# A nanobody on the helical face of FliS

The nanobody studied here covers a helical surface of the flagellar secretion chaperone FliS, where a tyrosine, an alanine and several leucines form a hydrophobic patch bordered by charged residues. All structures and outcomes below are computed rather than measured, and real binding may differ.

Target sequence: MYGRNLKAYRKTNLEAELSVADPHRVVQMMFEGLLERLSQAKGAILRKDYEYKADRISKATGIINGLQMSLDDKQDPELAQRMYALYDYMKELLTSASVKLDVAPIDEVIELLLPIKQAWDNIPESEKQKAQAVLDKKGS

Starting nanobody: QLQLVESGGGLVQAGGSMRLSCAASGSIEFTPMGWHRQAPGKQRELVAAIQGRRITYDDSVKGRFTISRDNTKNTVYLQMNSLKVEDTAVYYCARRRYGSNYFAYWGQGTQVTVSS

Co-folded model of the target and the binder:
């Protein structure tokens, strides 16, 4: 019987699955990548690695831009406007952290992000299944 | 199109208190909001600003004025205590233009007059 746990096939299949990952998982990966870069920027400030700090903050800002541009303002325009303003605030905090060489504004960005990521991670499976059913109908 | 409407001004005796309100037409929680004032014959000056958790005061009002925000009402407040005659001015609610140190969207203003 051909084994399901062959690592070579699993790695190749995983890369193919990531190329077609569902929209919910894409956003999860953006939050994960953002938090990683924020942690790296904090460490860079504390050890005075200012070139790496600038790179990490720039990459984090890019992820925030991506999250901000992904906002859908048609279903709940008030929420979308609030989220847009929140992402702008986070980018201003990151600029402040970089200019002042201060980790406290990065800590605030992390505090603001975690509840959003938790809410995104906890979307009920029934809501994901409803969204997938809508997509399947449009695909026919 | 964020609209800003100030209220709560009027006449008050020196040493008294007054609260100004600024109602916004949209979400202001993370929007840079501020109170400015302009006394007769003087330039408009920043009094207090709020964005998220960040609050700033002009030195002349520290300890006497408190800026706050109610996110459910989209309203910014300025609590003014221990008022002095030199606090007499038109007070303006304002919103900062993105990424700038300048406020670009202004309300109509509300008069505060402190009598001796």
């Amino acid at each position: 019987m051909y084994g399901r746990n062959l690592k070579a096939y699993r790695k190749t299949n995983l890369e193919a699955e990531l190329s077609v990952a569902d929209p919910h998982r894409v956003v999860q990966m953006m939050f994960e990548g953002l938090l990683e870069r924020l942690s790296q920027a904090k460490g860079a400030i504390l050890r005075k690695d200012y070139e790496y700090k600038a790179d990490r903050i720039s990459k984090a800002t890019g992820i925030i831009n991506g999250l901000q541009m992904s906002l859908d303002d048609k279903q709940d325009p008030e929420l979308a406007q609030r989220m847009y303003a929140l992402y702008d605030y986070m980018k201003e905090l990151l600029t402040s952290a970089s200019v002042k060489l201060d980790v406290a504004p990065i800590d605030e960005v992390i505090e603001l992000l975690l509840p959003i990521k938790q809410a995104w991670d906890n979307i009920p499976e029934s809501e994901k299944q409803k969204a997938q059913a809508v997509l399947d109908k449009k695909g026919s | 199109q964020l609209q800003l409407v100030e209220s709560g001004g009027g006449l008050v005796q020196a040493g008294g208190s007054m609260r100004l309100s600024c109602a916004a037409s949209g979400s202001i929680e993370f929007t840079p909001m501020g109170w400015h004032r302009q006394a007769p014959g003087k330039q408009r000056e920043l009094v207090a600003a709020i964005q998220g958790r960040r609050i700033t005061y002009d030195d002349s009002v520290k300890g006497r004025f408190t800026i706050s925000r109610d996110n459910t009402k989209n309203t910014v407040y300025l609590q003014m205590n221990s008022l002095k005659v030199e606090d007499t001015a038109v007070y303006y609610c304002a919103r900062r233009r993105y990424g700038s140190n300048y406020f670009a969207y202004w309300g109509q203003g509300t008069q505060v007059t402190v009598s001796s």

Numbering runs sequentially along each chain, without an antibody scheme. Every change is made in the binder, and each candidate is built from and compared with the baseline, the best design so far.

## CDR1, CDR2 and the surface around target Y89

Problem: What does R53Y do in CDR2?

Solution: It is predicted to bind far worse. Binder R53 rests against target E108 and forms a salt bridge with E111. Tyrosine cannot offer this acidic edge a positive charge, which may be why the candidate has no reliable pose.

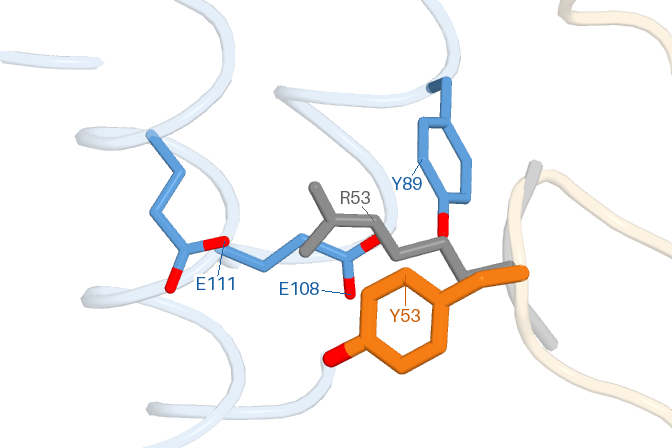
R53Y is overlaid on the baseline pose, with the old side chain gray, the new one orange and target Y89, E108 and E111 blue. The close-ups each come from a single predicted structure, whose polar contacts are dashed; the text goes by what most predictions agree on, which may be fewer bonds.

Problem: How does Q51T/Y102E, spanning CDR2 and CDR3, fare?

Solution: The calculation disfavors it. Binder Q51 lies against target Y89 and hydrogen-bonds to E92, while binder Y102 has no consistent partner. Threonine may be too short to keep that bond, but the new pose is uncertain and the two effects cannot be separated.

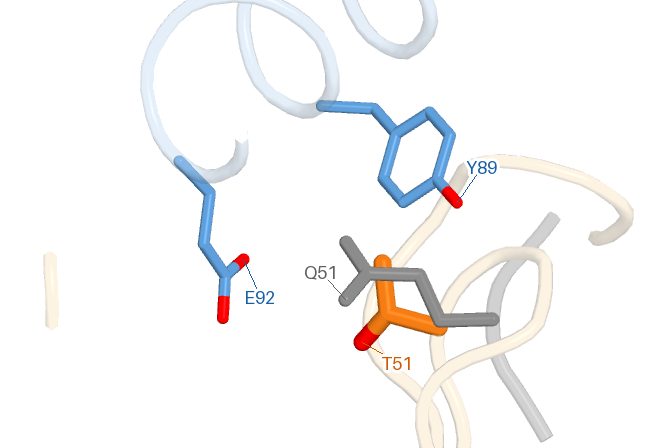
Q51T is shown with target Y89 and E92.

Problem: What follows from E29D/G52A, in CDR1 and CDR2?

Solution: The pair is predicted to destabilize the complex. Binder E29 forms a salt bridge with target R82, and binder G52 only grazes target Y89. Aspartate has less reach and alanine needs more room; either could matter, though the model cannot place this candidate confidently.

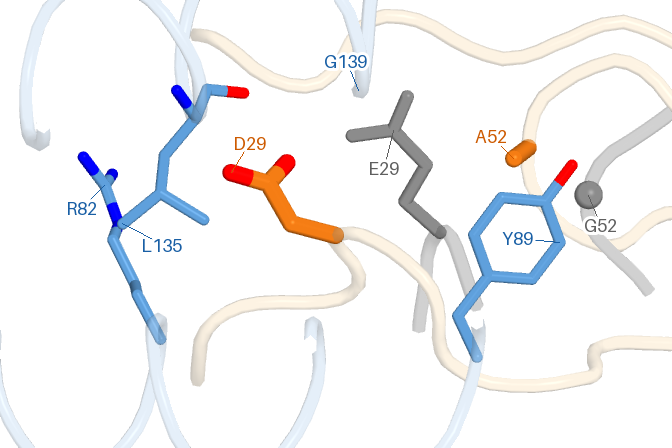
E29D and G52A appear with target R82, Y89, L135 and G139.

Problem: How does the complex respond to F30L in CDR1?

Solution: Predicted binding becomes much worse. Binder F30 nestles among target A85, L86, Y89 and L112, whereas the leucine candidate finds no dependable pose. Hydrophobicity alone seems insufficient, and the patch probably needs a broad aromatic ring.

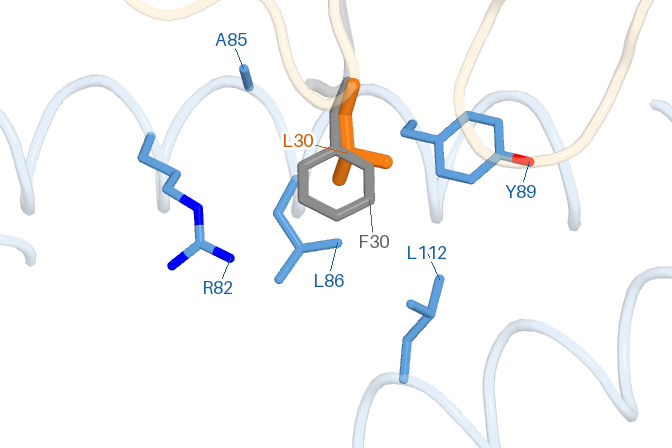
F30L is overlaid on the baseline pose beside target R82, A85, L86, Y89 and L112.

Problem: What happens with Q51I/T56I in CDR2?

Solution: This candidate is strongly disfavored by the calculation. Isoleucine cannot reproduce the hydrogen bond from binder Q51 to target E92, a plausible cost. Binder T56 has no regular contact, but with the new pose unresolved, its replacement may also contribute.

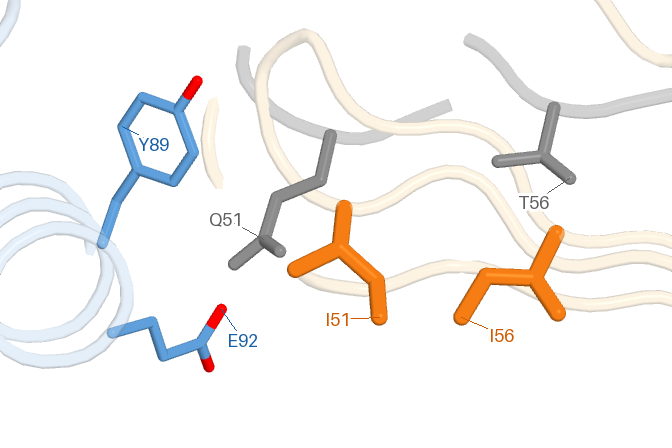
Q51I and T56I are drawn with target Y89 and E92.

Problem: Where does E29Q/R54V stand against the baseline?

Solution: It is predicted to bind far worse, so the starting design remains the baseline. Binder R54 leans on target Y89 and L93, close to the like charge of target K100. Valine removes that repulsion but has little reach, while E29Q gives up the salt bridge to target R82. Without a trustworthy pose, the cause stays open.

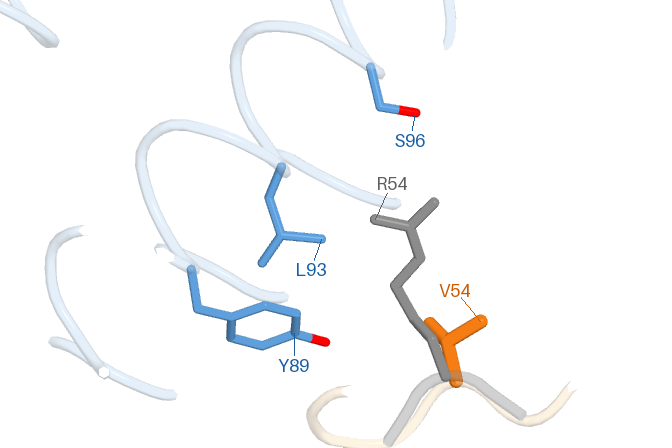
R54V is overlaid on the baseline pose near target Y89, L93 and S96.

## CDR3 and its neighboring loops

Problem: What is the effect of R54L/Y98R, in CDR2 and CDR3?

Solution: The pair is predicted to stabilize the complex and is carried forward. Binder L54 keeps the packing against target Y89 and L93 without bringing a charge near K100. Binder R98 reaches target Y84, whereas Y98 had no stable contact. Either gain might offset the salt bridges lost from binder E29 to target R82 and from binder R53 to target E111.

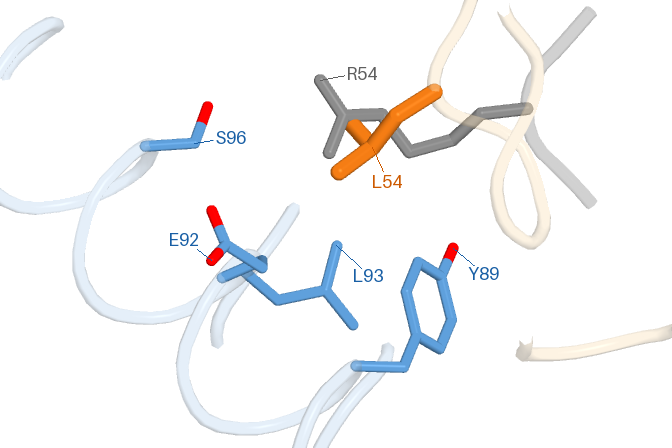
R54L is shown with target Y89, E92, L93 and S96.

Problem: How does T31V/G52A, in CDR1 and CDR2, compare?

Solution: The calculation disfavors it heavily. Binder T31 and G52 merely brush target A85 and Y89, respectively, and the candidate's pose is uncertain. Such light contacts do not explain the loss; altered loop shape is one possibility.

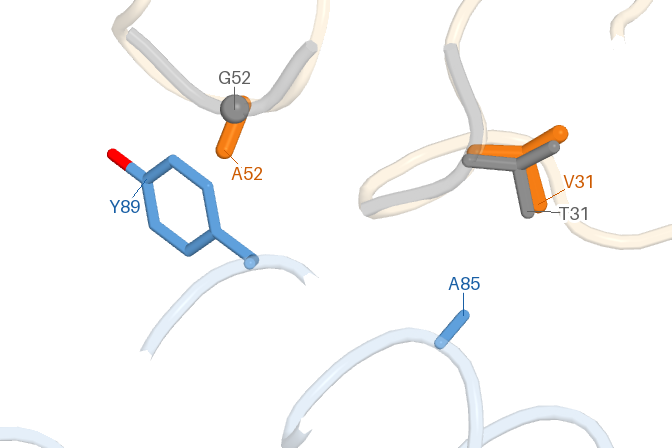
T31V and G52A appear with target A85 and Y89.

Problem: What does S27R/T31Y do in CDR1?

Solution: It is predicted to destabilize the complex greatly. Binder S27 sits against target R82, so arginine could introduce repulsion, while tyrosine could crowd target A85. Both ideas are tentative, since no convincing pose emerges.

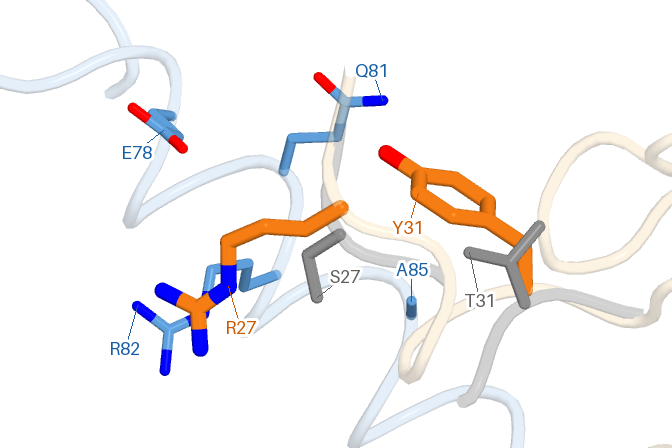
S27R and T31Y are overlaid on the baseline pose with target E78, Q81, R82 and A85.

Problem: How does Y102E/F103Y in CDR3 fare?

Solution: It is predicted to bind better and becomes the baseline. The changes add a negative charge and a hydroxyl, but neither position steadily touches the target before or after, so contacts do not account for the gain.

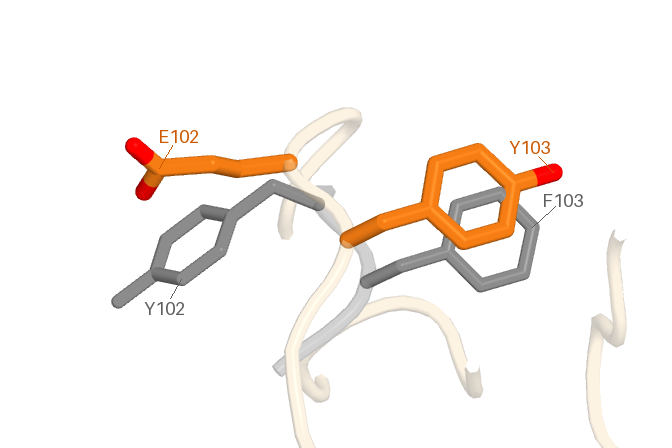
Y102E and F103Y are shown with no target residue near enough to draw.

Problem: What results from L54R/R98F?

Solution: The calculation favors it, and both changes enter the baseline. Binder R54 keeps leucine's contacts with target Y89 and L93, loses the one with E92 and forms a salt bridge with E108. Binder F98 lies along target D88, K91 and E92 instead of Y84, perhaps covering their side-chain carbons. Elsewhere, binder F30 meets target R82, binder Q51 hydrogen-bonds to target E92, and binder R53 regains its bridge to target E111. This comparison alone credits neither change.

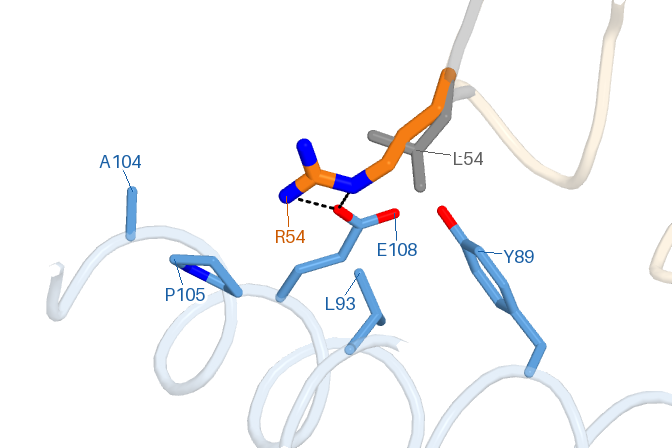
L54R is shown with target Y89, L93, A104, P105 and E108, the old binder overlaid on the new pose.

Problem: What is the effect of S27D/G99A, in CDR1 and CDR3?

Solution: Predicted binding worsens. Binder position 27 trades a backbone hydrogen bond to target Q81 for packing against A85, while position 99 keeps its backbone bond to target E92. Target Y89 gains contact with binder F98 but loses binder R54. The lost interactions may outweigh the new ones, though neither change is tested alone.

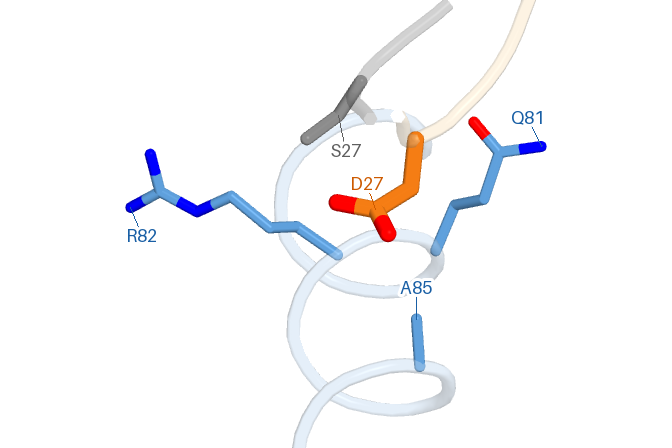
S27D is drawn with target Q81, R82 and A85.

## The target helix from Y84 to L93

Problem: What does R54L do on its own?

Solution: It is predicted to bind better and is kept. Binder L54 gives up the salt bridge to target E108 and packs against Y89, E92 and L93. The pose shifts: target D88 gains a hydrogen bond from binder Q51 and a salt bridge from binder R96, and binder F98 reaches target Y84. Binder E29 and F30 lose target R82, and Q51 releases target E92. Leucine's nonpolar side chain may let the loops settle more favorably along this helix.

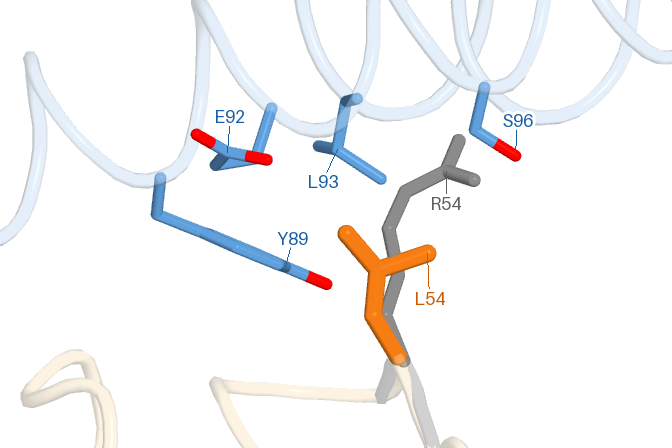
R54L is shown with target Y89, E92, L93 and S96, the old binder overlaid on the new pose.

Problem: How does Q51T alone compare?

Solution: The calculation strongly disfavors it. Binder T51 still touches target Y89 but lacks the hydrogen bond to D88. Binder F30, R96 and F98 also lose target L112, D88 and Y84, respectively, although F98 picks up target E92. Glutamine's longer polar reach appears to support the wider interface.

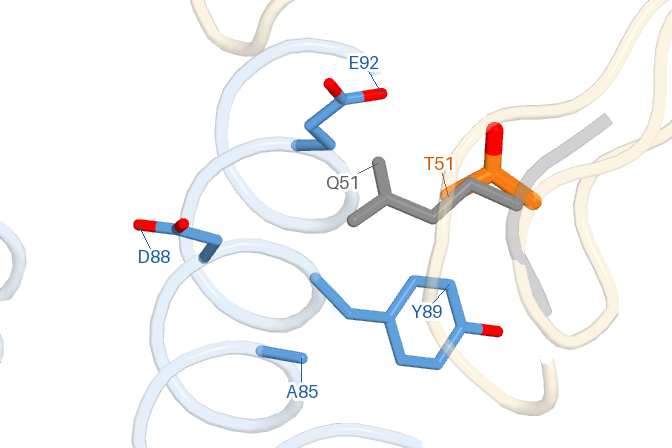
Q51T appears with target A85, D88, Y89 and E92.

Problem: What follows from F30Y/Y103W, in CDR1 and CDR3?

Solution: The pair is predicted to destabilize the complex, so the baseline stands. Binder Y30 retains phenylalanine's contacts with target A85, L86, Y89 and L112, and binder W103 finds no lasting partner, but binder R96 loses its bridge to target D88. A hydroxyl may suit the hydrophobic patch poorly, or tryptophan may act indirectly.

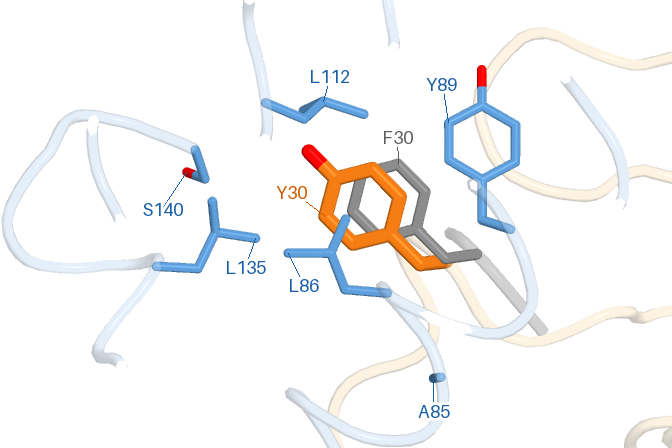
F30Y is drawn with target A85, L86, Y89, L112, L135 and S140.

## The whole interface

The best design in the series carries R54L/Y98F/Y102E/F103Y. It is predicted to bind far better than the start, with a confidently modelled interface.

Final nanobody: QLQLVESGGGLVQAGGSMRLSCAASGSIEFTPMGWHRQAPGKQRELVAAIQGRLITYDDSVKGRFTISRDNTKNTVYLQMNSLKVEDTAVYYCARRRFGSNEYAYWGQGTQVTVSS

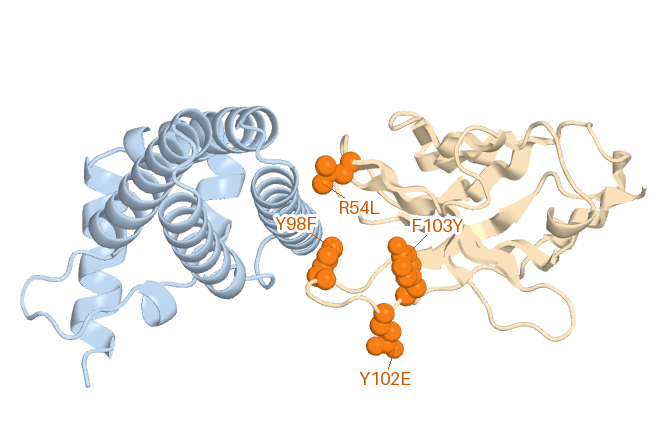
The final complex shows the target in pale blue, the binder in pale orange and the side chains that differ from the start as orange spheres.

The predictions favor a binder that covers the hydrophobic patch, with phenylalanine at 30 over target A85, L86, Y89 and L112, and leucine at 54 against target Y89 and L93. At 98 they prefer phenylalanine, resting on target Y84, A85 and D88, to arginine. The acidic border calls for polar and positive partners: binder Q51 and the G99 backbone for target D88, binder R96 for target D88 and E92, and binder R53 for target E108. Binder E102 and Y103 are favored together, for reasons the contacts leave unclear.

The clearest changes to avoid are leucine at 30, threonine at 51 and tyrosine at 53. The calculation also disfavors candidates that replace the binder's small S27, T31, G52 or G99, although that evidence comes only from paired changes.